The binder covers a mostly helical surface of a bacterial polymerase beta nucleotidyltransferase domain-containing protein, where aromatic and aliphatic side chains lie alongside several charged ones. The binder is a 94-residue miniprotein that meets this surface mainly through its first and third helices.

Target sequence: MIRDNVKLPDDVLTRIPSLVNSLAGAKDVAALYSFGSLAKNKLGPLSDLDFGILISPQVTKKECIDKQLELVGVFTESLKTEEVDLVFMNHAPLNIAFQILKTGKLLLCNDRRSLIDFRENVVRSYLDFCFIRDAFDSVFLKGIGYHG

Starting binder sequence: NNSEDDEDAALLRRLFIKILKGLATEEVKELVDKYKDEPGAKQVIDDFRNYIVNQLLDAVQLLAQGMSEDDAVAQIVGEAKAELRRMFEEAAAN

Predicted complex (target, then binder):
Amino acid sequence: MIRDNVKLPDDVLTRIPSLVNSLAGAKDVAALYSFGSLAKNKLGPLSDLDFGILISPQVTKKECIDKQLELVGVFTESLKTEEVDLVFMNHAPLNIAFQILKTGKLLLCNDRRSLIDFRENVVRSYLDFCFIRDAFDSVFLKGIGYHG
Amino acid sequence: NNSEDDEDAALLRRLFIKILKGLATEEVKELVDKYKDEPGAKQVIDDFRNYIVNQLLDAVQLLAQGMSEDDAVAQIVGEAKAELRRMFEEAAAN
Repeated sequence: MIRDNVKLPDDVLTRIPSLVNSLAGAKDVAALYSFGSLAKNKLGPLSDLDFGILISPQVTKKECIDKQLELVGVFTESLKTEEVDLVFMNHAPLNIAFQILKTGKLLLCNDRRSLIDFRENVVRSYLDFCFIRDAFDSVFLKGIGYHG
Repeated sequence: NNSEDDEDAALLRRLFIKILKGLATEEVKELVDKYKDEPGAKQVIDDFRNYIVNQLLDAVQLLAQGMSEDDAVAQIVGEAKAELRRMFEEAAAN
């Protein structure tokens, strides 16, 4: 499937704040990021609009596909373009989730606890528990003379 | 292809160690000594470990924005010292 030369609406950037505002307080969206060229302020006319969405833990795995389709509709209708790439971070490959957290911009956080837990899980997927425990104990706690 | 994952893991390990070294100061020792015998102090220490793990992503974001490792670590260390004090004070008030 090739969709070369589909240009973004000239006013698409002006629509993003309204879209973000419409998702404020939504129970099924824990957090929203932009990433890629949008987050780097390098959006060109032929770019895709890249967003990362953390779905709320209240949304069951069974419900998740329907919620994802609804969100695609919300984004494409609000932004007046089909050139939107939504990455659902809950299910993304680890490296993709990490890149969004590393270089993306947080546009909205409806559920701070869920975002914190997700961030911790991503880091812990790179660092094993034994390393974290041993470094914290031997470098920090031992360094300040704490022995529990 | 795991080469990018290996580099990310190495970066996270390096930042974790640098932040922990930056926190192992006389100032932080005095703070911990002040509260170490309070009920809940062990839980604060455990929670602080989890807080630092989360702060690694903030450090990585600062690097991605062009900050040097030394400056990013220093910023995270400063924020972490303040957070540790807040966590102890909150636990002691309850």

Nothing here is measured: the structures and the effects on binding are computed, and are presumably reasonable estimates. Each variant is made from, and compared with, the best design so far, called the reference. The starting binder is the first reference, and all swaps are in the binder.

K21E, in helix 1, leaves predicted binding about the same. Glutamate rests against target V139 as lysine does, while binder Q61 loses its contact with target K102. The tolerance of a charge reversal suggests that the contact with V139 depends little on charge. The swap is not kept.

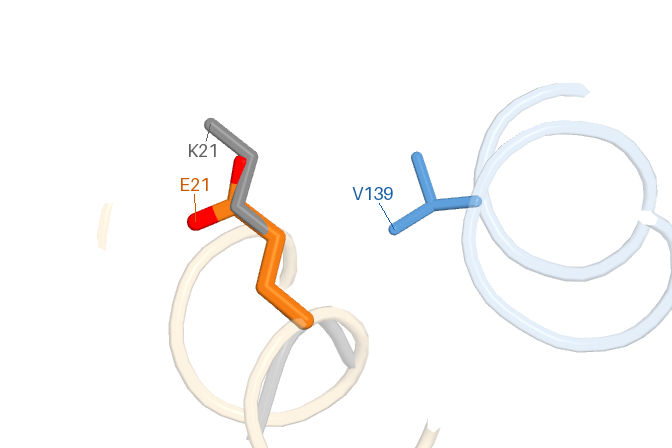
K21E beside target V139, with the old side chain in gray, the new one in orange and target residues in blue. These views use one predicted model apiece and draw its polar contacts as dashes; a bond that most other predictions lack is treated as absent in the text.

K42P, in helix 3, has a neutral predicted effect. The lysine donates a hydrogen bond to the backbone of target G148, whereas proline only grazes target Y146. This bond to the very end of the target chain appears dispensable, and the reference stands.

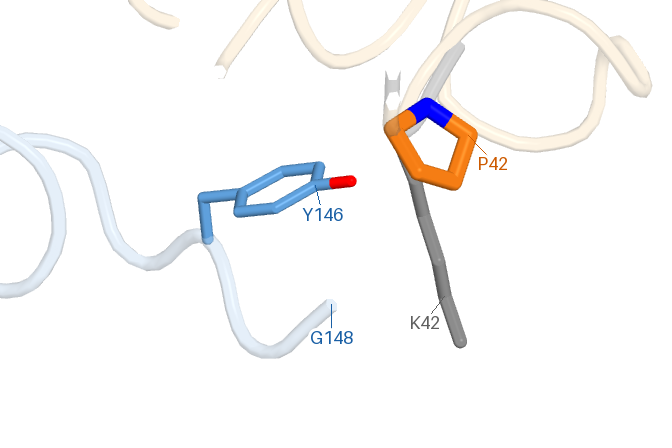
K42P with target Y146 and G148.

The helix 2 variant V32L is predicted to bind about as tightly as the reference and is set aside. Both side chains lie against target I144 and Y146, so the extra carbon finds no new partner. Binder K21, A24 and K42 lose their contacts with the target's C-terminal stretch, at no evident net cost.

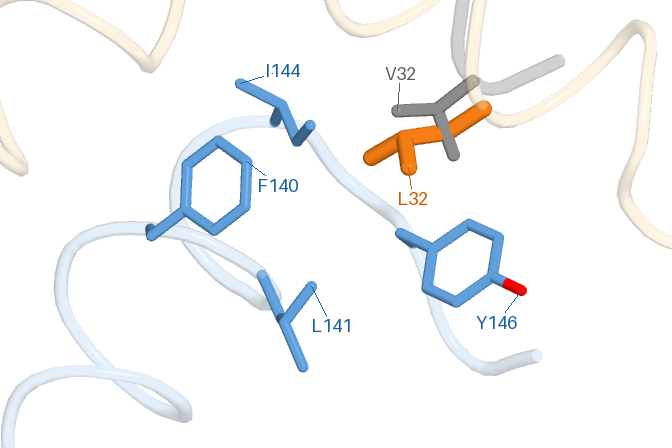
V32L among target F140, L141, I144 and Y146.

With R13K, in helix 1, predicted binding is essentially unchanged. Lysine takes over arginine's contacts with target L127 and F131, probably because either long side chain can offer a nonpolar stem to these residues. Arginine stays.

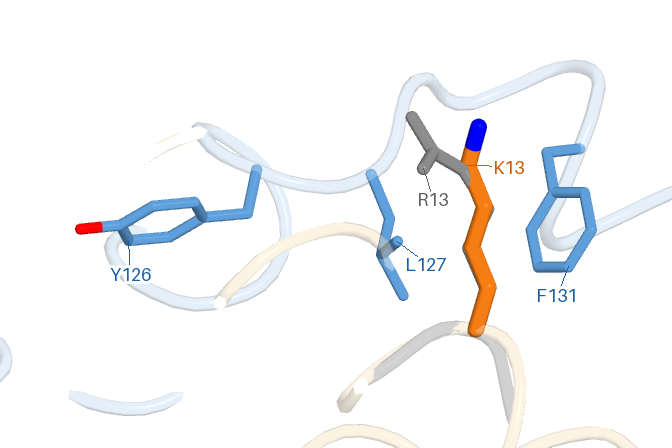
R13K near target Y126, L127 and F131.

L84A, in helix 4, makes little predicted difference and is not adopted. The leucine just reaches target F140, and alanine has no consistent contact with the target, so there seems to be little interface to lose here.

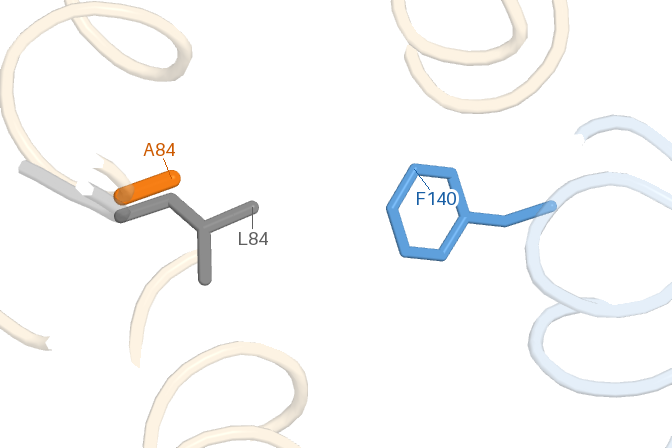
L84A and target F140.

For L57Y, in helix 3, the predicted effect is neutral. Leucine sits among target F98, L101, R119 and V123. Tyrosine keeps L101 and R119 and adds a hydrogen bond to target Y33. Elsewhere, binder D8 gains a salt bridge to target K102 and binder L56 meets target V123, but binder N54 loses two hydrogen bonds. These gains and losses may cancel, and the reference is retained.

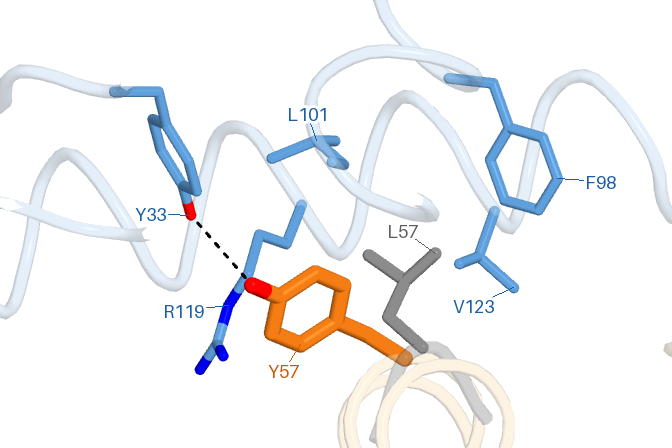
L57Y with target Y33, F98, L101, R119 and V123.

The variant pairing D8W in helix 1 with K42S in helix 3 is predicted to bind much like the reference. Tryptophan keeps aspartate's contacts with target F98 and Y126 and extends to K102. Serine, like proline before it, gives up the hydrogen bond to target G148. The larger side chain brings no net benefit in this pairing, and neither swap is kept.

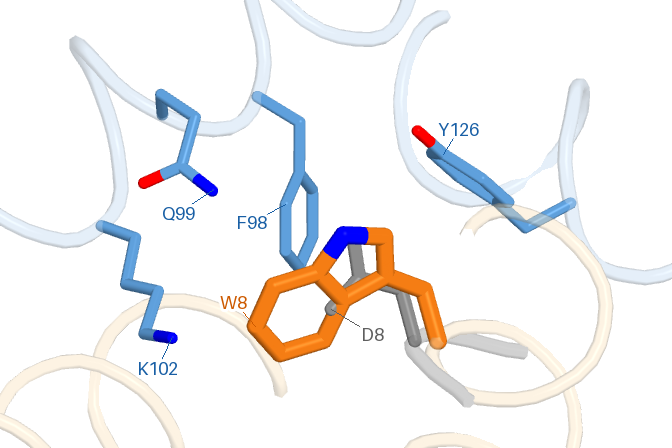
D8W with target F98, Q99, K102 and Y126.

Combining I17L in helix 1 with A24R in the following loop leaves predicted binding level. Leucine replaces isoleucine against target F131. Where alanine meets only target G143, arginine also lies along F140 and I144 and hydrogen-bonds to the V139 backbone. Binder K21 and Q61 each lose a contact, possibly offsetting the additions. The pair is dropped.

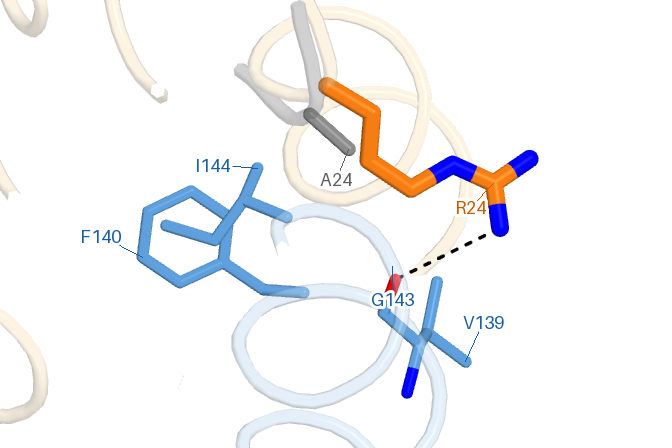
A24R beside target V139, F140, G143 and I144.

R13Y in helix 1 and N50K in helix 3 together have no clear predicted effect. Tyrosine preserves the contacts with target L127 and F131 and adds a hydrogen bond to the D128 backbone. Lysine forfeits asparagine's hydrogen bond to target R124 and only brushes E120. One bond is thus traded for another, and binder D8 again pairs with target K102. The reference does not change.

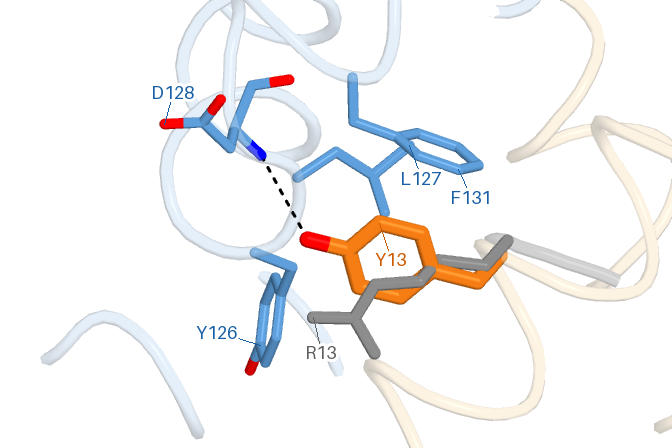
R13Y with target Y126, L127, D128 and F131.

T25H, in the loop after helix 1, combined with Q61E in helix 3, is predicted to bind about equally well. Either residue at binder position 25 only skims target I144. Glutamate lacks the amide donor with which glutamine bonds to the backbone of target L101, and it retains only glancing contact with K102 and G104. The salt bridge from binder D8 to target K102 also appears here. Neither swap is carried forward.

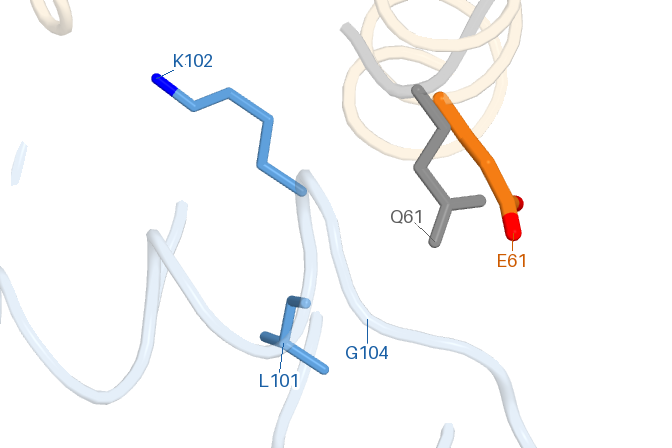
Q61E near target L101, K102 and G104.

L57M, in helix 3, is predicted to bind more tightly and becomes the reference. Methionine contacts target F98, L101, R119 and V123, just as leucine does, so the partners alone do not explain the gain. Its flexible, unbranched chain may fit this site better than either branched leucine or bulky tyrosine.

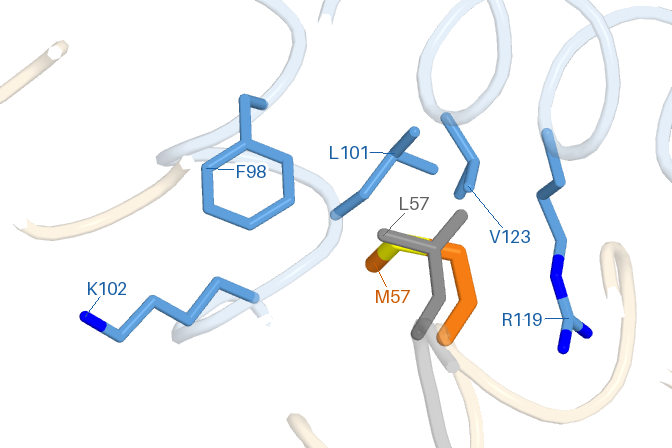
L57M among target F98, L101, K102, R119 and V123.

D8N, in helix 1, has a large positive predicted effect and joins M57 in the reference. The aspartate it replaces touches target F98 and Y126 and, in this background, forms a salt bridge with K102. Asparagine gives up that bridge, keeps both aromatic contacts and hydrogen-bonds to Y126, while binder E4 gains a hydrogen bond to target N95. A neutral amide is plausibly easier to bury beside two rings than a carboxylate. Removing the charge may not be enough, since tryptophan gives no gain in the earlier double variant; small size and hydrogen bonding probably matter too.

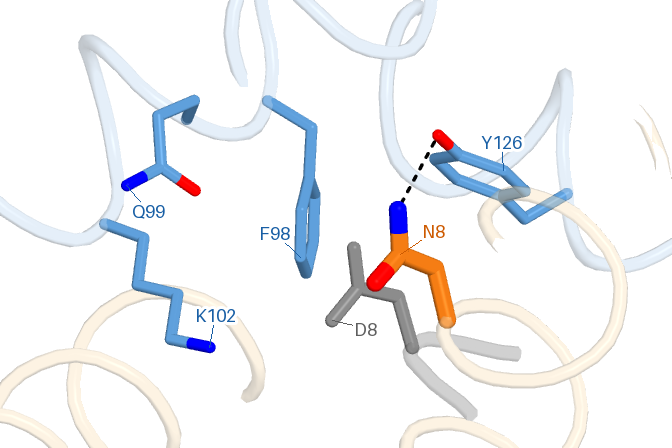
D8N with target F98, Q99, K102 and Y126.

The variant with A9E in helix 1 and N54R in helix 3 is predicted to bind more tightly, and both swaps enter the reference. Glutamate lies against target Y126, as alanine does. Arginine abandons asparagine's hydrogen bonds to target I116 and R119, stays against E120 and forms a salt bridge with it. The new charge pair is a possible cause of the gain, but neither swap is tested alone.

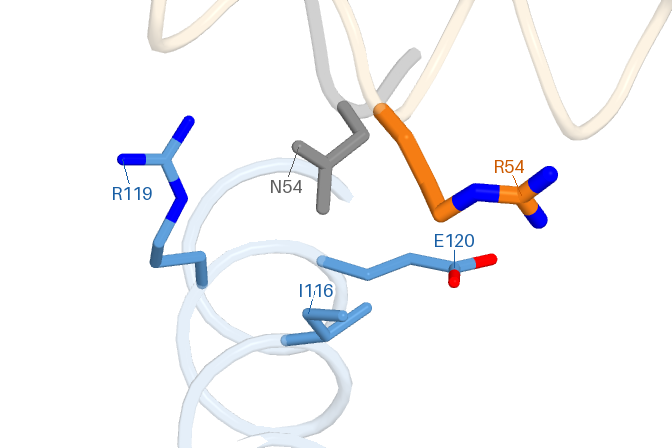
N54R with target I116, R119 and E120.

F48L, in helix 3, hardly alters predicted binding. Leucine still meets target F136 and F140, suggesting that this contact does not require an aromatic ring. Binder A24 also reaches target F140, while binder R54 loses its salt bridge to target E120, a reason for caution in crediting that bridge. Phenylalanine stays.

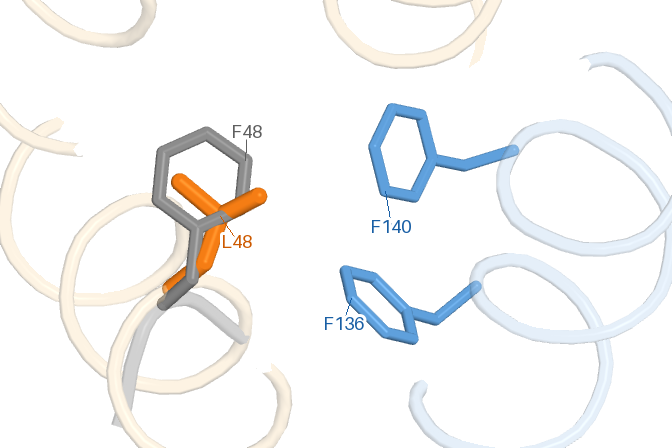
F48L beside target F136 and F140.

For R13V in helix 1 together with V53E in helix 3, the predicted effect is negative, and the pair is rejected. The short valine at binder position 13 keeps target F131 but loses L127, which arginine, lysine and tyrosine all reach. Glutamate at position 53 stays against target R124 and I132 and forms a salt bridge with R124, but loses V123. Binder I17 and L56 also lose contact with target F131 and V123, respectively. Reduced nonpolar packing, or a charge in a partly hydrophobic site, may outweigh the new bridge, though the two swaps cannot be separated.

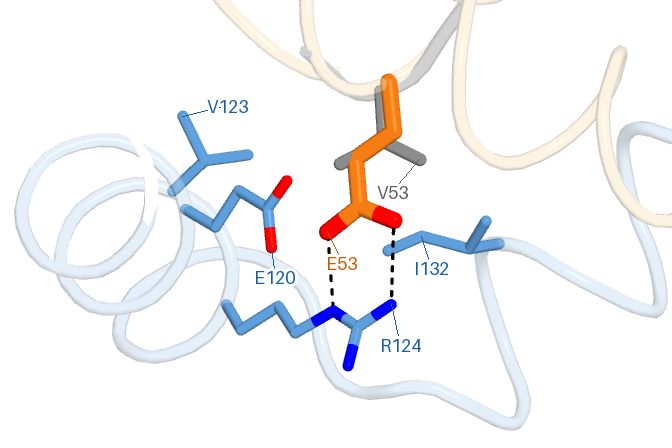
V53E among target E120, V123, R124 and I132.

R49V, in helix 3, is predicted to bind on a par with the reference and is not kept. Arginine spans target I132 and F136, whereas valine reaches only F136. Binder I52 now also touches that ring, perhaps compensating for the shorter side chain.

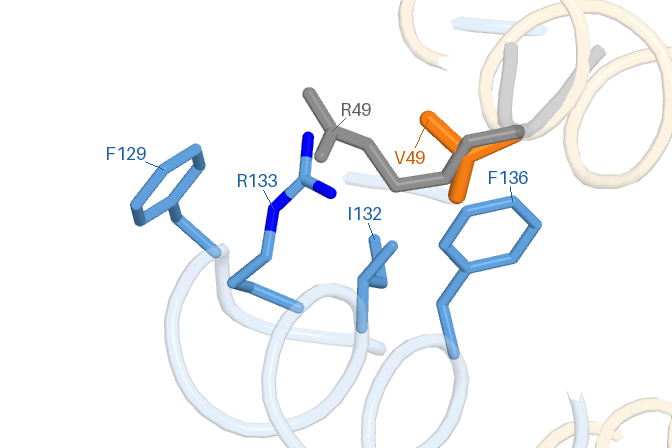
R49V with target F129, I132, R133 and F136.

The predicted effect of D5F, in helix 1, is neutral, so aspartate remains. Phenylalanine stays against target Y126 without aspartate's hydrogen bond and adds contact with L94. Target N95 now bonds to the backbone of binder N1 instead of to E4. The added nonpolar contact may roughly balance the lost polar one.

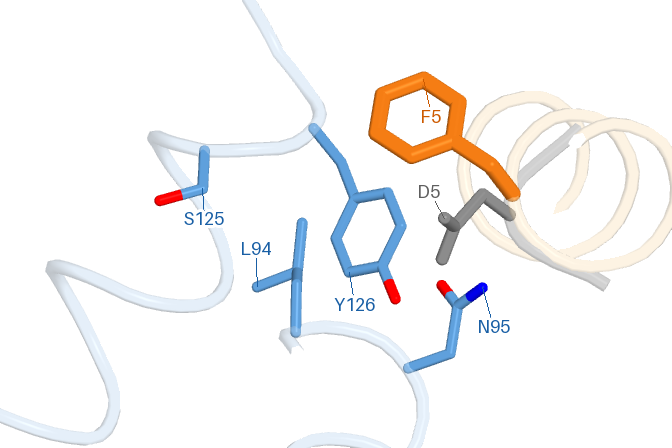
D5F near target L94, N95, S125 and Y126.

The best design overall carries D8N, A9E, N54R and L57M. It is predicted to bind far more tightly than the starting binder, and its interface is modelled with confidence.

Final binder sequence: NNSEDDENEALLRRLFIKILKGLATEEVKELVDKYKDEPGAKQVIDDFRNYIVRQLMDAVQLLAQGMSEDDAVAQIVGEAKAELRRMFEEAAAN

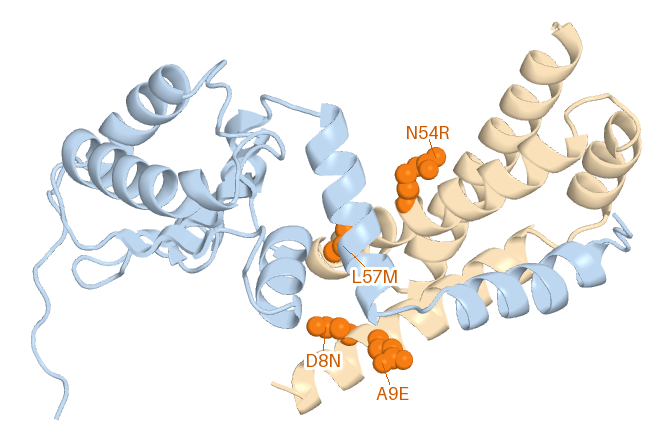
The final complex, with the target in pale blue, the binder in pale orange and the side chains that differ from the start as orange spheres.

The predictions favor a binder with a broad nonpolar face. Binder L12, F16, L20, I45, F48, V53, M57 and V60 cover target F98, L101, V123 and the hydrophobic residues from Y126 to L141, although several of these binder positions are never varied. The clearest preferences are for a small neutral amide at position 8, beside target F98 and Y126, and for flexible, nonpolar methionine at position 57. Glutamate at 9 and arginine at 54, the latter facing target E120, are favored as a pair.

Binder positions 5, 21, 32, 42, 48, 49 and 84 tolerate the swaps tried, and position 13 accepts side chains long enough to reach both target L127 and F131. Large aromatics at 8 or 57 offer no predicted advantage in the variants examined. The combination to avoid is a short side chain at 13 with a carboxylate at 53, which gains a salt bridge at the expense of nonpolar packing and is predicted to bind more weakly.